# Designing a minibinder against a bacterial tautomerase

The target is a tautomerase from Pseudomonadota, possibly a single domain of the full protein.

Target sequence: MPIVTVQVTREGTTPGTSSTTPEQKAALIKGASELLRDVLGKPLESTFVVIEEVDTDNWGWGGLPALEYRKKLAAAASSR

The starting minibinder has 89 residues: SNVEGMSPAEKERLAQRRANRFARRMRALLLKVLGDSALLRRRNRRAVRAARRQILANLRIEYAGESDGSFHVTASIDLSGAAEAAARQ

Backbone model:
């Protein structure tokens, strides 16, 4: 059973706002499913695509939530 | 002679090439769809290019087989960097 999971962060400056539109989600689902069919021979009827939108508070990087880590990187670049 | 007559090693190489091609095509799809996203549509071309660069830098594609032979792919993209890069333009 083929499954593609796409994990994307929500928009970092507007909490709770989706980073993708319904049209973009539909395009990802269709495109990924057709790639599985055309490249790997997987029938559409057995193919699943899951899109997970993840708040940046739930996305860790460098041991911190993503936006905190990006602030740390920006501060380091400014101090030089 | 035919595909069904391939050695196990040849089948493995073919499977790996197909997985690699899928990964490249999947990466291109994600970049096309997310690079023209609503968060970028109000910005100029420089902002879009900067955001696309961040998408590529933060895009990870992993393959995992299941014990039942299922095909599982995870693509993970942190778009917060793309939003910041676009805003700087």
């Amino acid at each position: 059973m083929p499954i593609v999971t796409v994990q994307v962060t929500r928009e970092g400056t507007t909490p709770g706002t989706s980073s993708t539109t319904p049209e973009q989600k539909a395009a990802l689902i269709k495109g990924a499913s057709e790639l599985l069919r055309d490249v790997l021979g997987k029938p559409l009827e057995s193919t699943f695509v899951v899109i997970e939108e993840v708040d940046t508070d739930n996305w860790g990087w460098g041991g911190l939530p993503a936006l905190e880590y990006r602030k740390k990187l920006a501060a380091a670049a400014s101090s030089r | 002679s035919n595909v069904e007559g391939m050695s196990p090693a040849e089948k493995e190489r073919l499977a790996q090439r197909r997985a690699n091609r899928f990964a490249r095509r999947m990466r291109a799809l994600l970049l096309k769809v997310l690079g023209d996203s609503a968060l970028l549509r109000r910005r100029n071309r420089r902002a879009v290019r900067a955001a696309r660069r961040q998408i590529l830098a933060n895009l990870r594609i992993e393959y995992a087989g299941e014990s039942d032979g299922s095909f599982h792919v995870t693509a993970s993209i942190d778009l917060s960097g793309a939003a910041e890069a676009a805003a700087r333009q």

The site spans the target's first strand (Pro2 to Thr9), the loop after it and a neighboring helix (Gln24 to Leu40), with Trp59 and Arg70 nearby. The binder lays its own strand alongside the target's and rests its first helix against the target helix.

All structures and binding outcomes here are computed predictions, with no affinity measurements behind them. Each step modifies the parent sequence, the best design so far, and its substitutions are carried forward only if they improve on it.

## 1. R18L, R21E, I55V

In the binder's first helix, Arg18 grazes target Val39 and Leu40, and Arg21 rests on Val39. Ile55, in the second helix, makes no lasting contact. With these substitutions in place, the binder is predicted to bind worse.

Leu18 settles against target Leu40, Glu21 still reaches Val39, and Val55 stays clear. These contacts do not explain the decline.

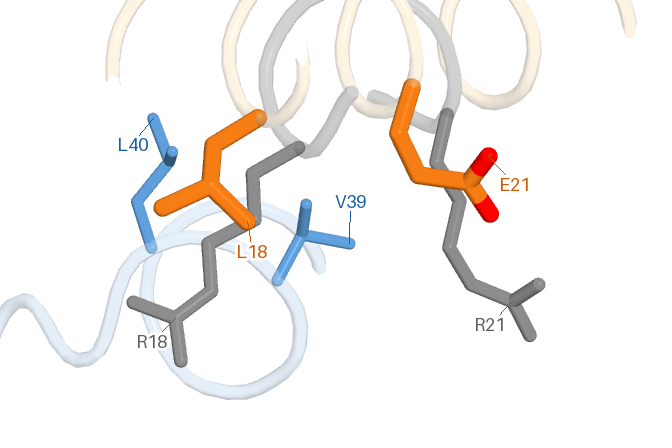
R18L and R21E beside target Val39 and Leu40, with old side chains gray, new ones orange and target residues blue. Only one of the repeated predictions is pictured each time, with dashes for its possible hydrogen bonds; only those that persist from model to model count as bonds in the text.

## 2. A38P, S70D, A75V

Binder Ala38, in the second helix, has no regular partner, loop residue Ser70 brushes target Met1, and Ala75 pairs through its backbone with target Thr5 and Gln7. Following these substitutions, predicted binding is about as tight as before, and the parent sequence stays.

Pro38 meets target Thr21, Asp70 hydrogen-bonds to the Met1 backbone, and Val75 adds contact with Val6. Extra contacts alone evidently need not bring a gain.

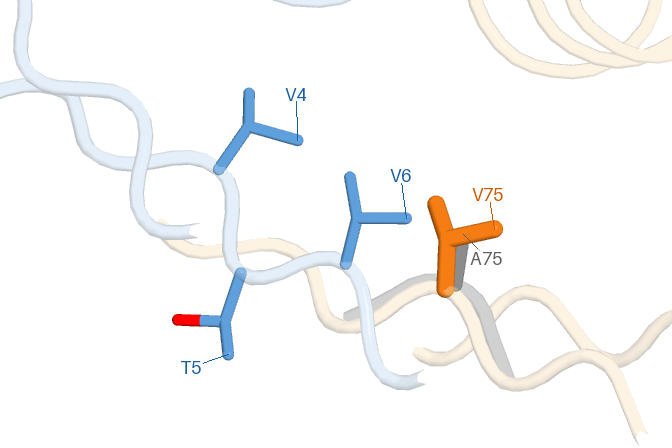
A75V with target Val4, Thr5 and Val6.

## 3. F22L, L29Y, A75G

On the first helix, binder Phe22 lies against target Leu35, Leu36 and Leu40, and Leu29 against Gly31, Ala32 and Leu35. Ala75 sits in the paired strand. Assuming the binder acquires these substitutions, the complex is expected to be less stable.

Leu22 keeps the target leucines, but Tyr29 shifts toward Ala27, leaving Ala32 and Leu35. Gly75 loses its backbone bond to target Thr5. Glycine's flexibility may loosen the strand, though the helix changes could also contribute.

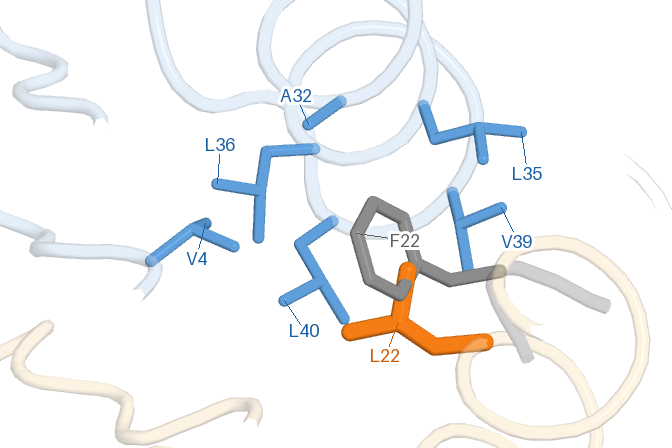
F22L among target Val4, Ala32, Leu35, Leu36, Val39 and Leu40.

## 4. F71P, V73E, G81K

Binder Phe71 covers target Pro2, Leu36 and Leu40 and pairs with the Ile3 backbone. Val73 pairs with Ile3 and Thr5, while loop residue Gly81 skims target Arg70. With these substitutions, the binder is modelled to bind worse.

Pro71, lacking both an aromatic ring and an amide hydrogen, loses the pairing and most of its contact, a likely cost. Glu73 keeps its backbone bonds but brings charge near a nonpolar surface. Lys81 finds no partner.

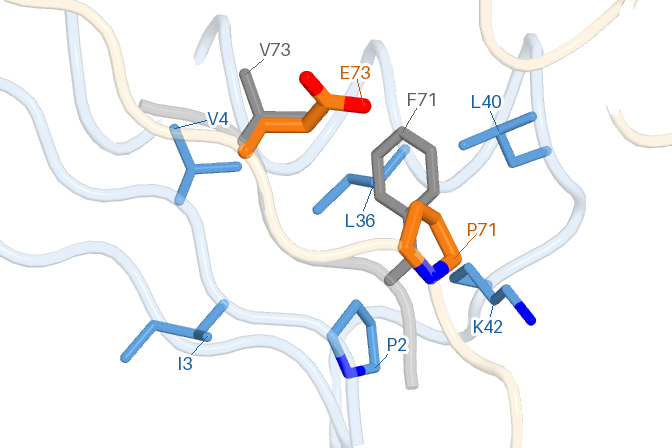
F71P and V73E with target Pro2, Ile3, Val4, Leu36, Leu40 and Lys42.

## 5. R18Q, L29P, F71E

Binder Arg18 lies at the edge of the target helix, Leu29 against its middle, and Phe71 over target Pro2, Leu36 and Leu40. Following these substitutions, predicted binding is far weaker.

Gln18 loses touch, and Pro29 only grazes target Gly31. Glu71 keeps the pairing and forms a salt bridge with target Lys42, but leaves Leu36 and Leu40. The bridge probably cannot make up for lost hydrophobic burial and a proline within the helix.

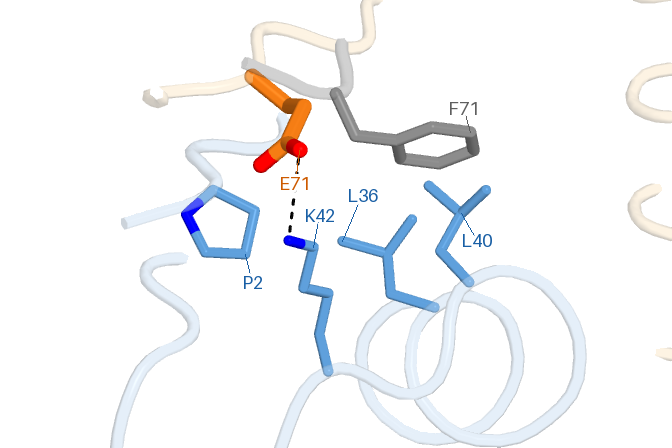
F71E with target Pro2, Leu36, Leu40 and Lys42.

## 6. R18L, A38P, S70D

Binder Arg18 lightly contacts target Val39 and Leu40, Ala38 has no fixed partner, and Ser70 grazes target Met1. Assuming these substitutions are made, the modelled complex is about as stable as before, so none is kept.

Leu18 meets target Leu40 and Pro38 meets Thr21. Asp70 bonds to the Met1 backbone and forms a salt bridge with Lys42. Binder Phe22 meanwhile slips off target Leu40, possibly offsetting these additions.

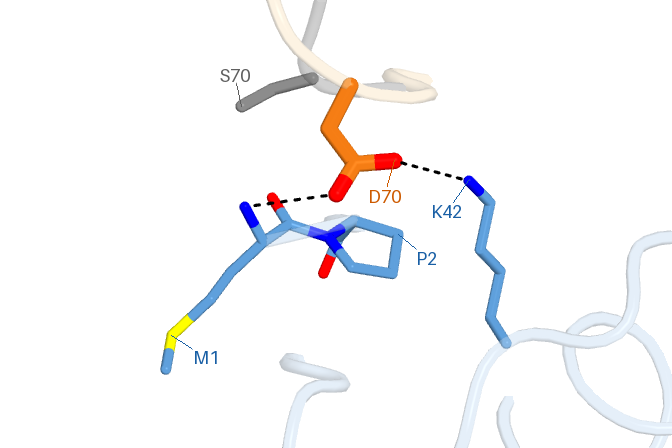
S70D beside target Met1, Pro2 and Lys42.

## 7. F22D, S37R, L79Y

Binder Phe22 sits on the target's helical leucines. In the binder's loops, Ser37 brushes target Gln24 and Leu79 makes a backbone bond to Thr9. With these substitutions in place, the binder is predicted to bind far worse.

No reliable bound arrangement emerges, so new contacts cannot be assigned. Burying aspartate among leucines is a plausible cause, although it is not tested alone.

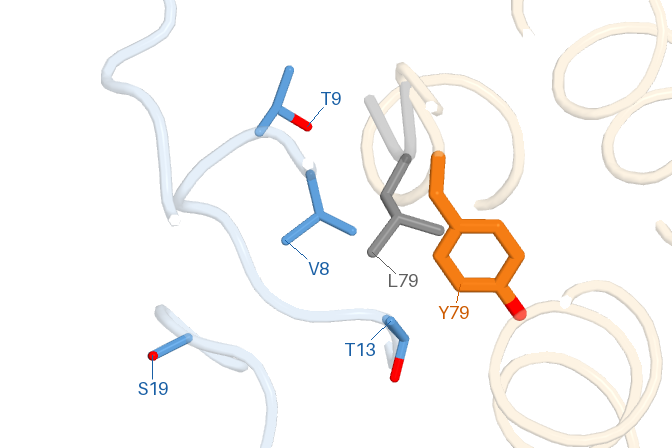
L79Y with target Val8, Thr9, Thr13 and Ser19.

## 8. R21E, I61M, Y63L

Binder Arg21 touches target Val39, while Ile61 and Tyr63, in the second helix, have no sustained target contact. Following these substitutions, the binder is predicted to bind more tightly, and all three enter the parent sequence.

Glu21 retains target Val39, and Met61 and Leu63 remain off the interface. Binder Arg25, Val73 and Leu79 gain target Val39, Val4 and Val8 respectively, while Phe71 loses Pro2 and Thr74 loses Gln7. The benefit may come indirectly from how the binder settles. R21E also appears in step 1, so it does not ensure a gain.

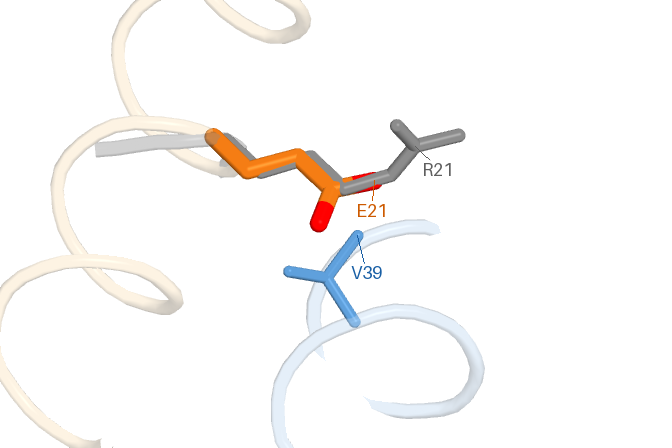
R21E beside target Val39.

## 9. F22W, R25Q, L39M

Binder Phe22 contacts target Leu35, Leu36 and Leu40, and Arg25 spans Leu35 and Val39. Binder Leu39, in the second helix, now has no regular partner. Assuming the binder takes these substitutions, the complex is expected to be less stable.

Trp22 reaches further, adding target Val4 and Val39, but Gln25 loses Val39 and Met39 stays clear. The larger ring may fit less well despite its reach, or arginine's long side chain may be missed.

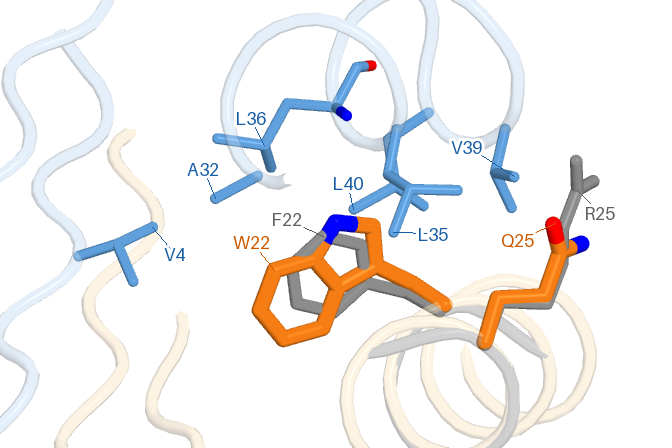
F22W and R25Q with target Val4, Ala32, Leu35, Leu36, Val39 and Leu40.

## 10. A28P, S70D, A75V

Binder Ala28, in the first helix, does not engage the target. Ser70 rests on target Met1, and Ala75 pairs with Thr5 and Gln7. With these substitutions, the binder is predicted to bind better, and all three join the parent sequence.

Pro28 makes no contact, Asp70 only skims target Met1, and Val75 keeps the pairing. Binder Ile55 and Leu59 now reach target Leu40, and Arg18 reaches Val39, although Phe71 leaves Leu36. Valine suits strands, and proline may reposition the helices. S70D and A75V bring no gain in step 2, so Pro28 or the changed background probably matters.

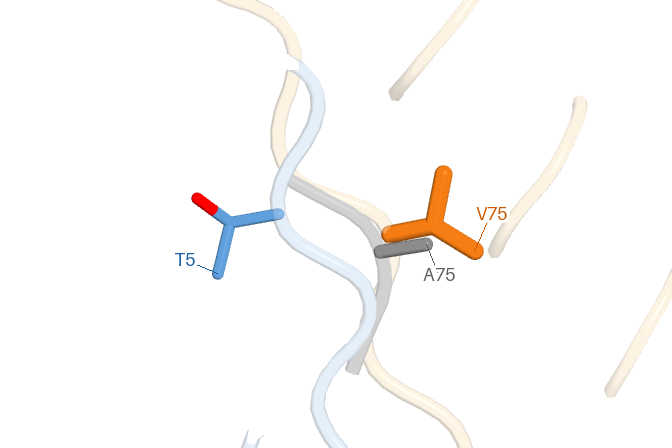
A75V beside target Thr5.

## 11. D70I, H72I, V75L

Binder Asp70 grazes target Met1, His72 lies on Ile3, and Val75 pairs with Thr5 and Gln7. Following these substitutions, predicted binding is far weaker.

Ile70 disengages, Ile72 keeps target Ile3, and Leu75 adds Val6. Binder Phe22 and Ile55 both lose target Leu40. Leucine may be too bulky at position 75, displacing the helices, but the other substitutions cannot be excluded.

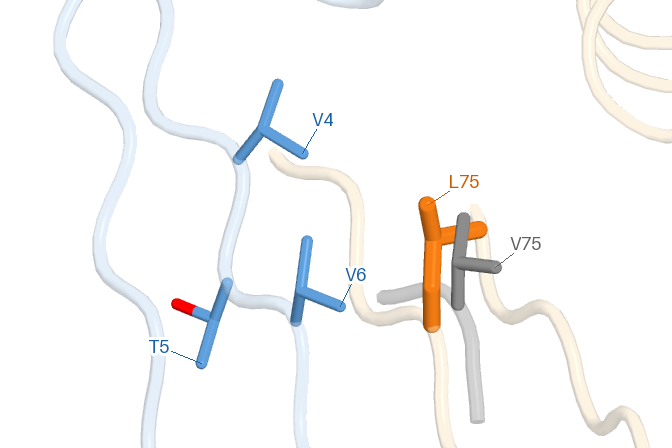
V75L with target Val4, Thr5 and Val6.

## 12. E62T, F71W, S80A

Binder Glu62, in the second helix, forms a salt bridge with target Lys42. Phe71 pairs with Met1 and Ile3 and contacts Pro2, Leu40 and Lys42. Loop residue Ser80 bonds to target Glu11 and Arg70. Assuming these substitutions are made, the modelled complex is far less stable.

Thr62 loses the bridge, Trp71 keeps only target Ile3 and Leu40, and Ala80 shifts toward Thr9 without a hydroxyl for Arg70. Weakening both ends of the strand together may account for the large drop.

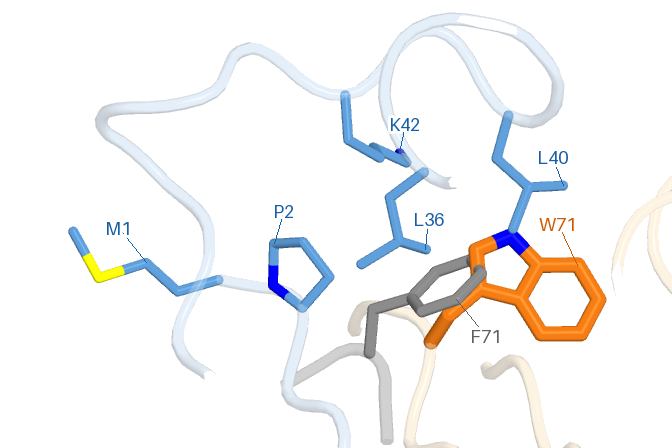
F71W with target Met1, Pro2, Leu36, Leu40 and Lys42.

## 13. F71Q, V73Y, L79Q

Binder Phe71 covers target Pro2, Leu40 and Lys42, Val73 pairs with Ile3 and Thr5, and Leu79 nestles against Val8 and Thr13. With these substitutions in place, the binder is predicted to bind worse.

Gln71 retains only backbone bonds, while Tyr73 reaches target Pro2, Val4 and Leu36. Gln79 trades its nonpolar contacts for hydrogen bonds to Thr9 and Thr20, and binder Asp78 loses its salt bridge with target Arg70. The new polar bonds seem a poor exchange for hydrophobic contact.

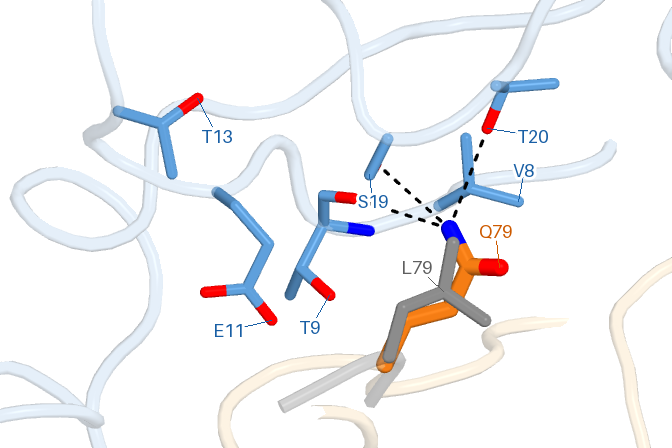
L79Q with target Val8, Thr9, Glu11, Thr13, Ser19 and Thr20.

## 14. R18L, S80G, A83S

Binder Arg18 lies across target Val39 and Leu40, and Ser80 bonds to Glu11 and Arg70. Ala83, in the third helix, touches target Thr13 and Thr14. Following these substitutions, the binder is expected to bind less tightly.

Leu18 keeps only target Leu40, and Gly80 only the backbone bond to Glu11. Ser83 and neighboring Ala82 both leave the target loop, suggesting a looser hold at this end.

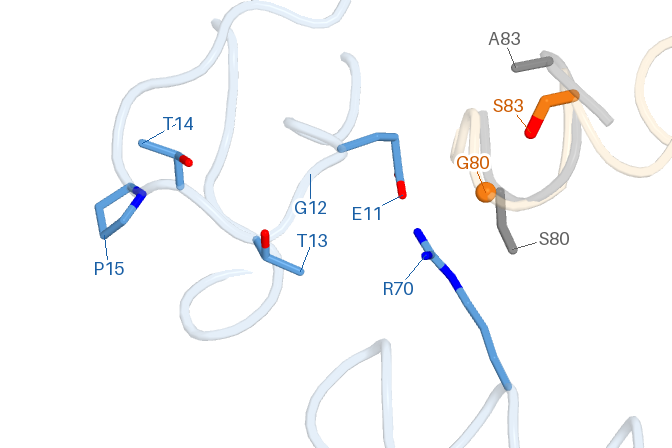
A83S and S80G with target Glu11, Gly12, Thr13, Thr14, Pro15 and Arg70.

## 15. E21R, A57R, L63F

Binder Glu21 touches target Val39, while Ala57 and Leu63, in the second helix, lie off the interface. Assuming the binder acquires these substitutions, predicted stability of the complex is about unchanged, and the parent sequence stands.

Arg21 also touches target Val39, and Arg57 and Phe63 stay clear. Either charge appears acceptable at position 21, perhaps because both side chains offer Val39 a nonpolar stem.

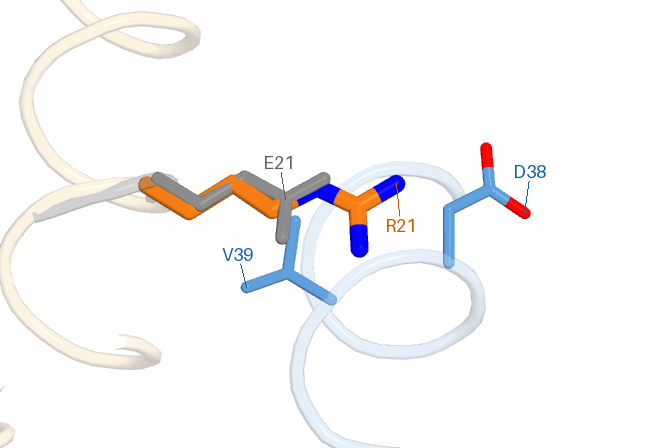
E21R beside target Asp38 and Val39.

## 16. F71V, D78I, A83T

Binder Phe71 contacts target Pro2, Leu40 and Lys42. Loop residue Asp78 touches target Trp59 and forms a salt bridge with Arg70, though it lies near the like-charged Glu11. Ala83 meets target Thr13 and Thr14. With these substitutions, the binder is predicted to bind far worse.

Val71 keeps only target Leu40 and the Ile3 pairing. Ile78 contacts Thr9, Trp59 and Trp61 but gives up the bridge, and Thr83 leaves the loop. Removing the charge repulsion apparently does not compensate for these losses.

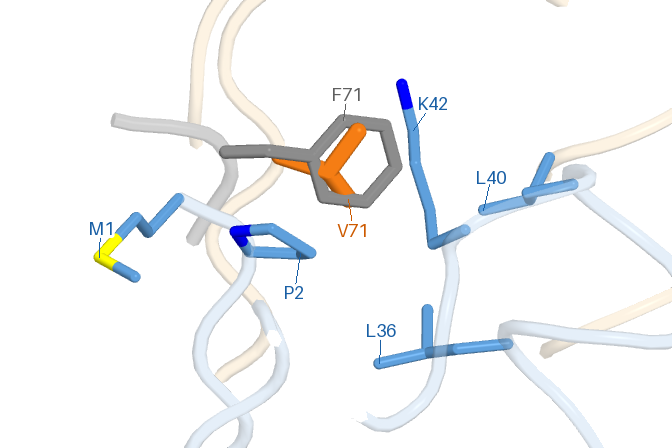
F71V with target Met1, Pro2, Leu36, Leu40 and Lys42.

## 17. E21P, E62K, A82E

Binder Glu21 touches target Val39, Glu62 pairs its charge with Lys42, and Ala82, in the third helix, meets Thr13. Following these substitutions, predicted binding is weaker.

Pro21 and Glu82 keep their partners, but Lys62 now faces target Lys42 with a like charge, even as binder Asp70 takes up the salt bridge. Repulsion and proline strain in the first helix are both plausible costs.

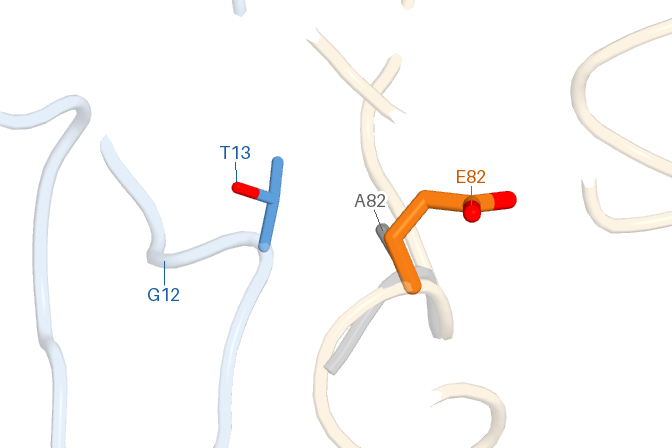
A82E beside target Gly12 and Thr13.

## The resulting design

The best design comes from step 10 and carries R21E, A28P, I61M, Y63L, S70D and A75V. It is predicted to bind far better than the start, with a confidently modelled interface.

Final sequence: SNVEGMSPAEKERLAQRRANEFARRMRPLLLKVLGDSALLRRRNRRAVRAARRQILANLRMELAGESDGDFHVTVSIDLSGAAEAAARQ

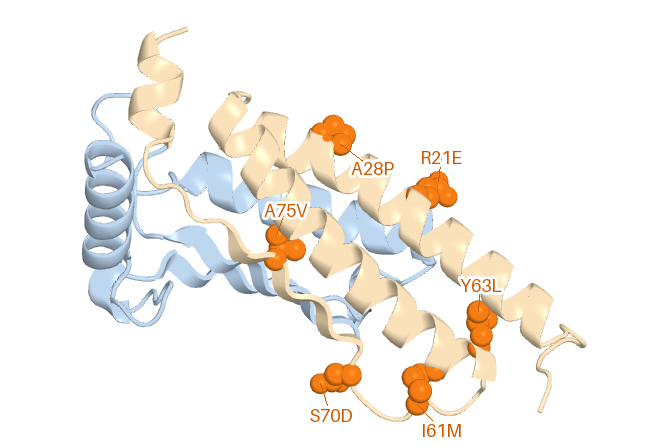
The final complex, with the target pale blue, the binder pale orange and side chains that differ from the start as orange spheres.

## What this target wants

The predictions favor a binder strand, positions 71 to 77, paired along the target backbone from Met1 to Thr9, with valine at 73 and valine or alanine at 75. They also favor nonpolar cover for the target helix: binder Phe22 and Phe71 around target Leu40, supported by Ile55 and Leu59, with Met26, Leu29 and Val33 further along. Every step replacing either phenylalanine fares worse, even with tryptophan, although substitutions always come in groups and individual credit remains an inference.

At the edges, the predictions favor binder Glu62 opposite target Lys42, Asp78 and Ser80 toward target Arg70, Leu79 against Val8, and a small alanine at 83 beside Thr13 and Thr14. Position 21 accepts either charge.

They disfavor polar or charged replacements on the hydrophobic face, proline or glycine in the paired strand, proline at contacting positions of the first helix, and a positive charge facing target Lys42. Both improving steps include substitutions off the interface, so supporting positions deserve attention too.